Fitting a nanobody to a helical surface of a DUF4404 protein

A lone histidine marks one end of a helical patch rich in leucine, alanine and charged residues. The patch belongs to our target, a DUF4404 family protein from a Chloroflexota bacterium.

Target sequence: MNKQQLHEKLEQLHAELQQAQTVDAGERELLRSLMKDIQELLDRPGDASAHQYHSLGERLSAALLRFELSHPALTASIAQAIDGLNRIGI

Starting nanobody: QVQLQESGGGLVQAGGSLRLSCAASGTISGIVIMGWYRQAPGKERELVAGITKSGTIQYADSVKSRFTISRDNAKNTVYLQMNSLKPEDTAVYYCAALVLYGGLKKYWGQGTQVTVSS

Folding the sequences together gives this model.
């Protein structure tokens, strides 16, 4: 697993997050901040810091917990992104 | 292959407190999140509180400041301290473990009833 494969998973997740329908302000805010973090990583040509990857991992874990029941399709993509982060040593 | 054992539910007056415990056993190395969900009669199950492997915590807005989740890593146990309980907190509370082994698997406890009388 390398950073290119992680970025491909993050691109897929970002697209799925854009289509998610939310049920409350807390979910909406979490989606917005998650999409922002993903977009910032995708805008950088492979030089994202360890802090950015760590921060994304924590936010993905929180999103996985929050959306487990309400957005089951998102949880699969979120889990794949977490797995990608774990494989590159974050 | 994760087993969850809950304890601590019961009947309490409004304003009172309860402490829930959930011990995880089995193949626990893949757990990425442990947490508590609840389901009131006629409602969907909802997140109450969760804690990640690294210790990051999330609460539902409705319980923030009143409930505290904590984890004892040596015992693989999470706790939910519930203070200032309200009748609206009445529900079955479920412990959950989210496990990542190539795919996401969820494990649930049996649930423990919390009833808050007015």
């Amino acid at each position: 697993m390398n950073k290119q494969q992680l970025h491909e998973k993050l691109e897929q997740l970002h697209a799925e997050l854009q289509q998610a329908q939310t049920v409350d302000a807390g979910e909406r805010e979490l989606l917005r901040s998650l999409m922002k973090d993903i977009q910032e990583l995708l805008d950088r040509p492979g030089d994202a810091s360890a802090h950015q990857y760590h921060s994304l991992g924590e936010r993905l874990s929180a999103a996985l917990l929050r959306f487990e029941l309400s957005h089951p399709a998102l949880t699969a993509s979120i889990a794949q992104a977490i797995d990608g982060l774990n494989r590159i040593g974050i | 292959q994760v087993q969850l054992q809950e304890s601590g539910g019961g009947l309490v007056q409004a304003g009172g407190s309860l402490r829930l415990s959930c011990a995880a056993s089995g193949t626990i190395s893949g757990i990425v999140i442990m947490g508590w969900y609840r389901q009131a009669p006629g409602k969907e199950r909802e997140l109450v509180a969760g804690i990640t492997k690294s210790g990051t915590i999330q609460y539902a807005d409705s319980v923030k400041s009143r409930f505290t989740i904590s984890r004892d890593n040596a015992k693989n146990t999470v706790y939910l301290q519930m203070n200032s309980l309200k009748p609206e907190d009445t529900a079955v509370y479920y412990c959950a473990a989210l496990v990542l082994y190539g795919g996401l698997k969820k494990y649930w406890g049996q649930g423990t009833q919390v009833t808050v009388s007015s």

Every verdict on binding here comes from scoring the interface of a computed structure, so neither structures nor outcomes are measured. Residues are numbered sequentially along each chain, without an antibody scheme. Each mutant is compared with the parent, the best design so far.

Mutant 1. What do Ile33→Arg and Tyr59→Glu do in the binder's loops CDR1 and CDR2, respectively? Result: the pair is predicted to diminish binding. Neither parent nor mutant can be placed reliably on the target, so contacts offer no explanation. The starting design remains the parent.

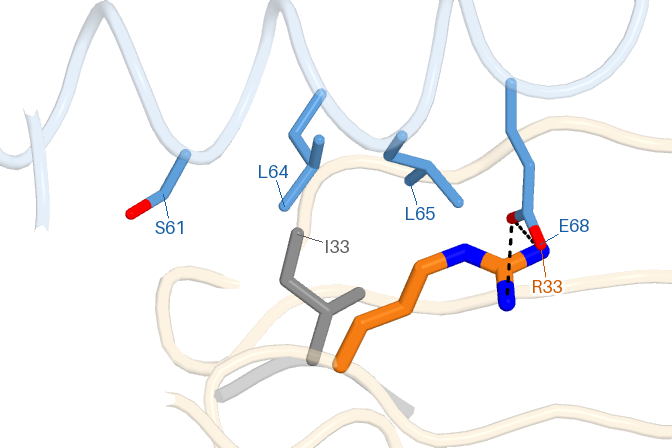
Binder Ile33→Arg is shown with target Ser61, Leu64, Leu65 and Glu68, the old side chain in gray, the new in orange and the target's residues in blue. Each close-up shows one of several predicted models, with close polar atoms joined by dashes; the text follows the consensus of the predictions, so the two can differ.

Mutant 2. How does Ile33→Gln fare with Gly50→Lys in CDR2? Result: this mutant is predicted to destabilize the complex and is dropped. Its placement is also uncertain, and neither substitution can be blamed alone.

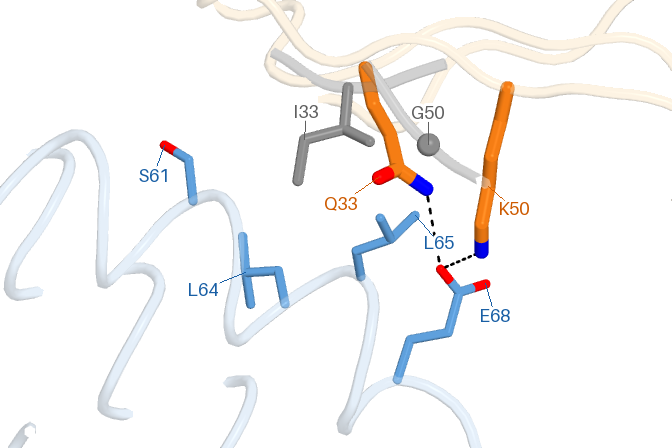
Binder Ile33→Gln and Gly50→Lys appear with target Ser61, Leu64, Leu65 and Glu68.

Mutant 3. What follows from Ile31→Asn in CDR1? Result: it is predicted to boost binding and is carried forward. The nanobody now takes a definite position, with Asn31 just grazing target Ser61 and Ile82. A small polar side chain may suit this spot, though such faint contacts hardly explain the gain.

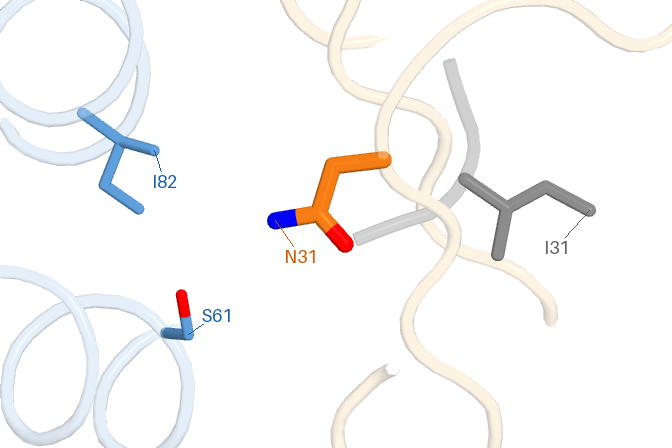
Binder Ile31→Asn is shown near target Ser61 and Ile82, with the old binder laid onto the new pose.

Mutant 4. What happens when the CDR3 loop takes Leu100→Thr and Lys106→Arg? Result: together they are predicted to stabilize the complex, and both are kept. Thr100 still rests against target Ala79 and Ile82 but no longer against Leu64. Arg106 retains the salt bridge to target Glu68 and adds a hydrogen bond to Thr75, while binder Asn31 gains one to target Ser61. Arginine's broad charged tip can serve several partners, which may help, but neither substitution is isolated.

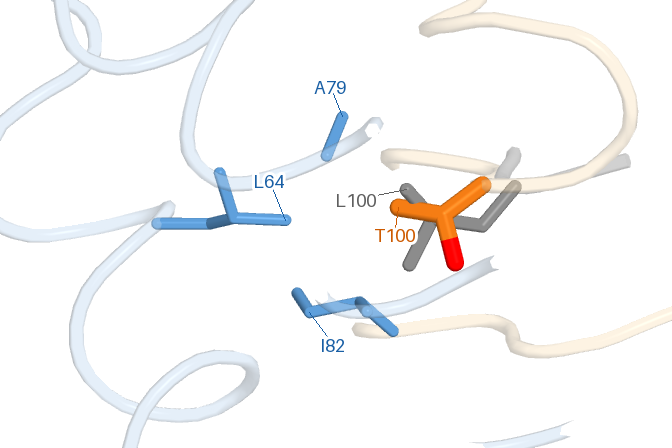
Binder Leu100→Thr is drawn with target Leu64, Ala79 and Ile82.

Mutant 5. What about Gly35→Lys in CDR1 with Leu104→Val in CDR3? Result: binding is predicted to diminish sharply, so the parent stays. Where glycine only brushes target Leu65, Lys35 presses against it and forms a salt bridge with Glu68. Val104 keeps target Ala79 but loses Thr75, and binder Tyr37 loses its hold on target Leu65 and Leu69. Crowding by lysine, the shorter valine, or both could be responsible.

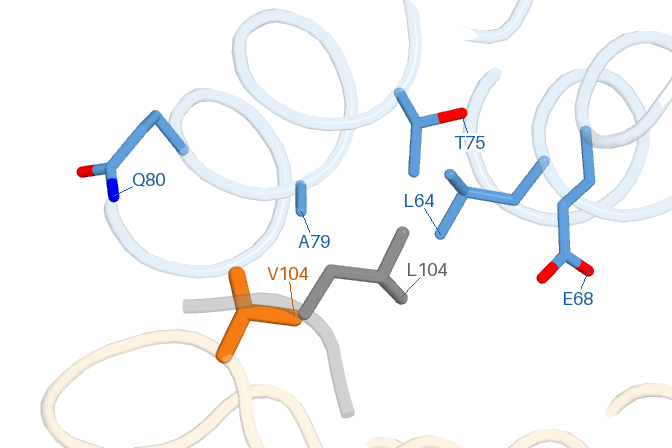
Binder Leu104→Val appears with target Leu64, Glu68, Thr75, Ala79 and Gln80.

Mutant 6. How does Leu104→Tyr do alone? Result: predicted binding is essentially unchanged, and the parent stands. Tyrosine keeps leucine's contacts with target Thr75 and Ala79, reaches Leu64 and hydrogen-bonds to Glu68. Packing lost by binder Tyr37, Leu47 and Thr52 may offset these gains.

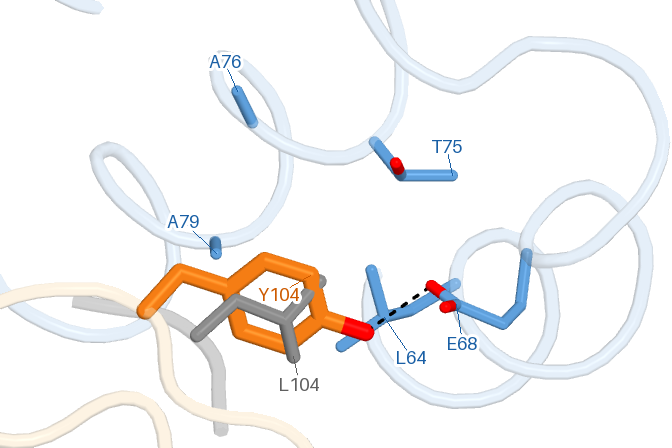
Binder Leu104→Tyr is shown with target Leu64, Glu68, Thr75, Ala76 and Ala79.

Mutant 7. What is the effect of Asn31→Phe? Result: it is predicted to destabilize the complex severely and is discarded. The ring lies against target Glu58 and cannot make asparagine's hydrogen bond to Ser61. Binder Thr56 and Gln58 also lose hydrogen bonds, suggesting that bulk here disturbs neighboring CDR2.

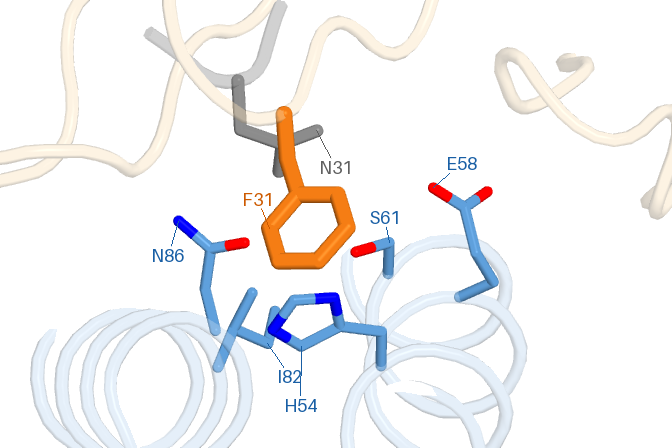
Binder Asn31→Phe is drawn with target His54, Glu58, Ser61, Ile82 and Asn86.

Mutant 8. What does Ser54→Asp do in CDR2? Result: it is predicted to boost binding, giving a new parent. Serine's hydrogen bond to target Glu58 gives way to packing that brings two negative charges together, which does not readily explain the gain. The benefit may be indirect, as binder Thr56 and Gln58 now settle against target Ala62 and Arg66, respectively.

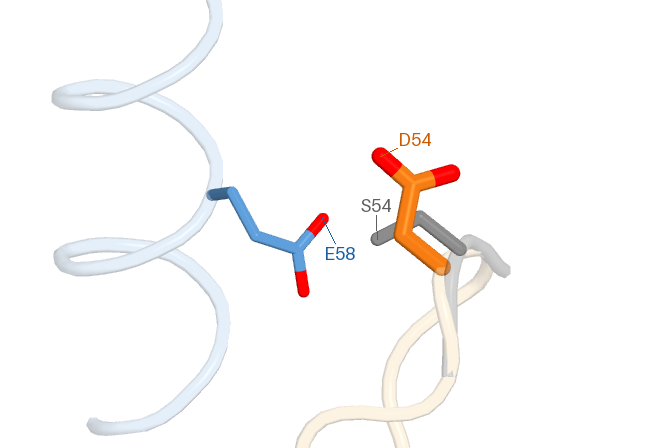
Binder Ser54→Asp appears beside target Glu58.

Mutant 9. How do Thr52→Ser in CDR2 and Leu98→Val in CDR3 fare? Result: they are predicted to diminish binding greatly, and neither is kept. In the parent, Thr52 hydrogen-bonds to target Glu58 and lies against Ser61 and Ala62, while Leu98 nestles against target Leu64, Leu65 and Glu68. With each side chain one carbon smaller, the nanobody has no reliable placement. Close fit probably matters at one or both positions.

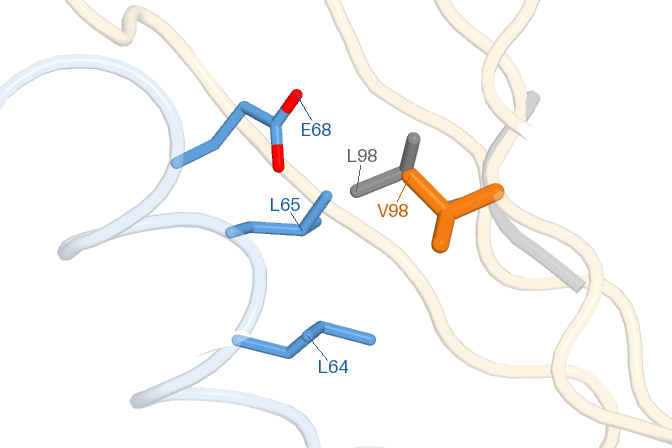
Binder Leu98→Val is shown with target Leu64, Leu65 and Glu68.

Mutant 10. What comes of Gly102→Arg in CDR3? Result: it is predicted to destabilize the complex, so glycine stays. Glycine's backbone hydrogen-bonds to target Asp83, whereas arginine only skims Asp83 and Arg87, forming no salt bridge. The lost bond may depend on a loop shape that flexible glycine adopts more easily.

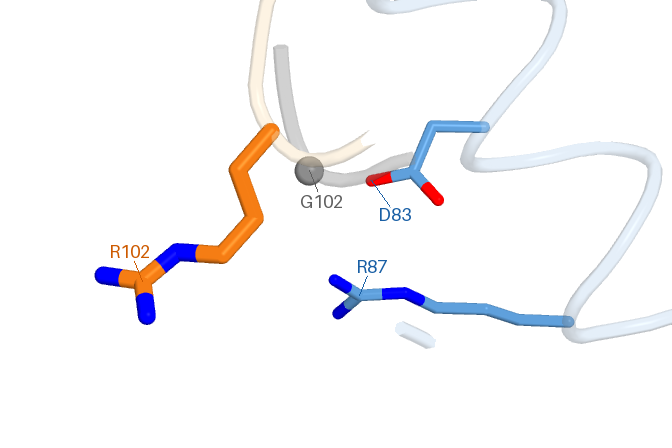
Binder Gly102→Arg is drawn with target Asp83 and Arg87.

Mutant 11. What happens with Asp54→His in CDR2 and Gly103→Leu in CDR3? Result: binding is predicted to diminish, and the parent is retained. The new histidine replaces the like-charge pairing at target Glu58 with a hydrogen bond, but binder Gln58 stops packing against target Arg66. Leu103 finds no lasting partner, where glycine lightly meets target Ala79 and Gln80. Either substitution could carry the cost.

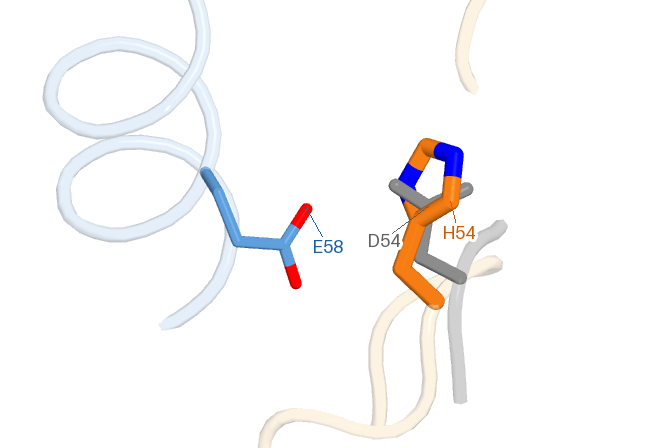
Binder Asp54→His appears beside target Glu58.

Mutant 12. How does the complex respond to Leu98→Lys? Result: the substitution is predicted to destabilize it strongly and is dropped. Lysine forms a salt bridge with target Glu68 but gives up Leu64 and Leu65. Hydrophobic packing at this position appears to be worth much more than the added charge pair.

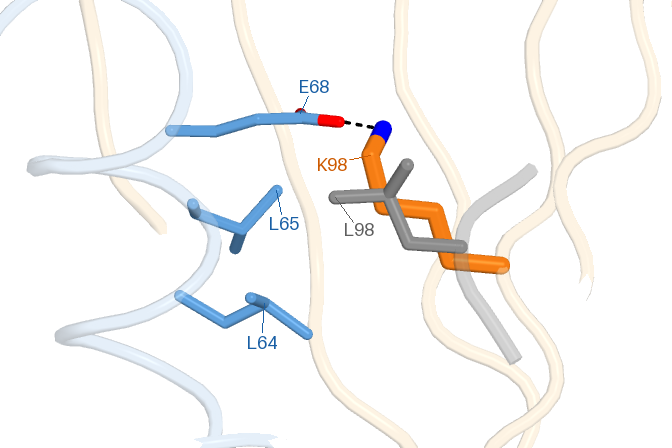
Binder Leu98→Lys is shown with target Leu64, Leu65 and Glu68.

Mutant 13. What does Tyr59→Gly do in CDR2? Result: predicted stability stays about level, and tyrosine is retained. Tyr59 scarcely meets target Arg66, while glycine's backbone hydrogen-bonds to it, and other contacts come and go. The ring seems to contribute little to the interface.

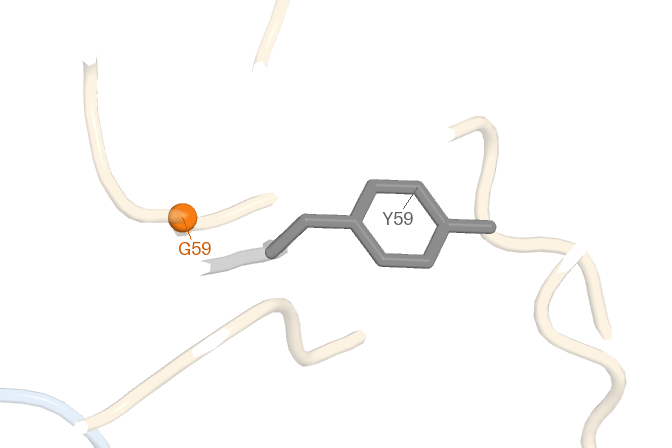
Binder Tyr59→Gly is shown with no target residue close enough to draw.

Mutant 14. What follows from Leu104→Arg? Result: it is predicted to diminish binding steeply, leaving the parent in place. Arginine still lies against target Thr75 and Ala79 and adds a salt bridge to Glu68. Among other losses, binder Arg106 gives up a hydrogen bond to the backbone of target Pro72. Since bulky tyrosine is tolerated here, the trouble may be a second positive charge competing with Arg106 for the same glutamate.

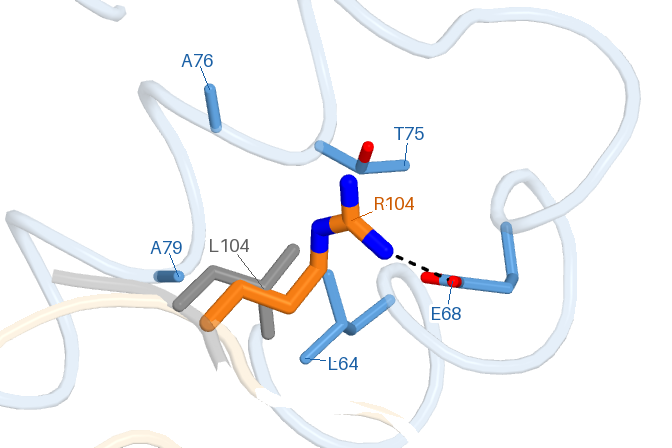
Binder Leu104→Arg is drawn with target Leu64, Glu68, Thr75, Ala76 and Ala79.

Mutant 15. What about Thr56→Ser in CDR2 with Arg106→Val in CDR3? Result: the pair is predicted to destabilize the complex and is set aside. Ser56 keeps the hydrogen bond to target Glu58 but loses the packing against Ala62. Val106 hardly reaches target Glu68, forfeiting both the salt bridge and the bond to Pro72. Either shortened side chain may contribute.

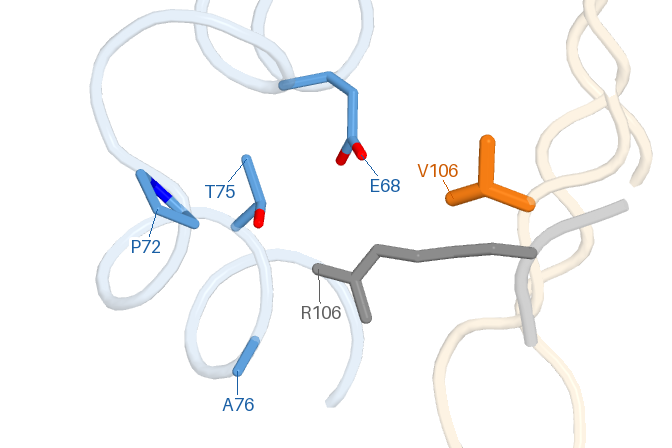
Binder Arg106→Val appears with target Glu68, Pro72, Thr75 and Ala76.

Mutant 16. How does Gln58→Glu in CDR2 fare with Leu104→Tyr? Result: the combination is predicted to boost binding, and both substitutions are kept. Binder position 58 trades hydrogen bonds to target Arg66 and the Ala62 backbone for a salt bridge with Arg66. Tyr104 again adds contacts with target Leu64 and Glu68, while the backbones of binder Asp54 and Thr56 gain hydrogen bonds to target Glu58. Tyrosine alone is neutral in an earlier parent, which hints at a role for the new glutamate, although that is never tested separately.

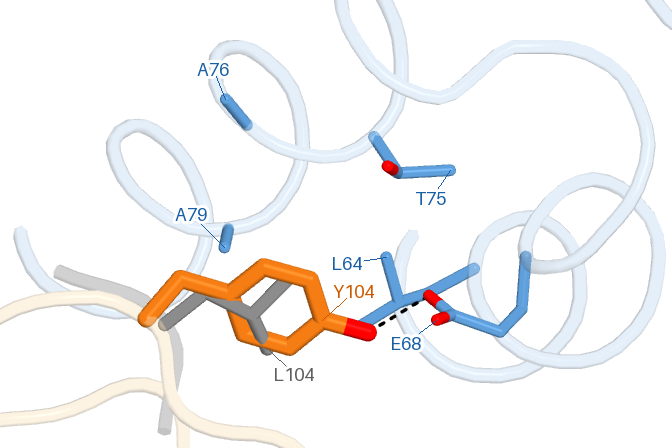
Binder Leu104→Tyr is drawn with target Leu64, Glu68, Thr75, Ala76 and Ala79.

Mutant 16 is the best design overall, with a confidently modelled interface and far better predicted binding than the start. It carries Ile31→Asn, Ser54→Asp, Gln58→Glu, Leu100→Thr, Leu104→Tyr and Lys106→Arg.

Final nanobody: QVQLQESGGGLVQAGGSLRLSCAASGTISGNVIMGWYRQAPGKERELVAGITKDGTIEYADSVKSRFTISRDNAKNTVYLQMNSLKPEDTAVYYCAALVTYGGYKRYWGQGTQVTVSS

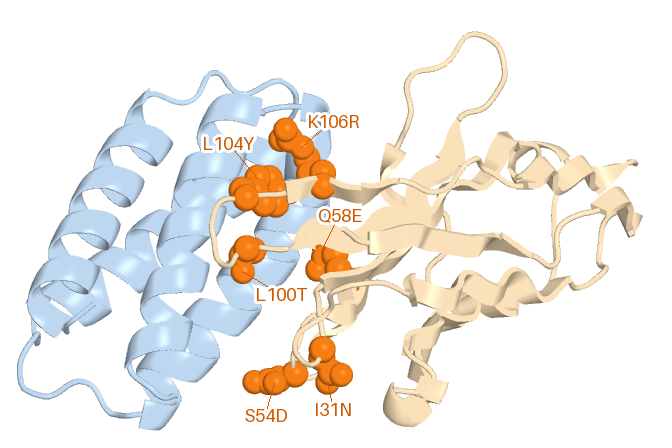
The whole final complex shows the target in pale blue, the binder in pale orange and the side chains that differ from the start as orange spheres.

What does this target want from a binder? The predictions favor hydrophobic cover for target Leu64, Leu65 and Leu69. Binder Leu98 is central, joined by Ile33 and framework residues including Tyr37, Leu47 and Trp108. Binder Thr100 and a leucine or tyrosine at 104 extend the packing to target Ala79.

Around that core, the predictions favor well-placed polar side chains: binder Thr52, Asp54 and Thr56 around target Glu58, a glutamate at binder 58 facing target Arg66, and an arginine at binder 106 facing target Glu68. They also prefer asparagine to large hydrophobic residues at binder 31, and glycine to arginine at 102.

They disfavor shortening binder positions 52 and 98 together, or 56 and 106 together, and crowding more positive charge around target Glu68. Every mutant that adds a salt bridge there, from binder 35, 98 or 104, also loses other contacts and is predicted to bind far more weakly.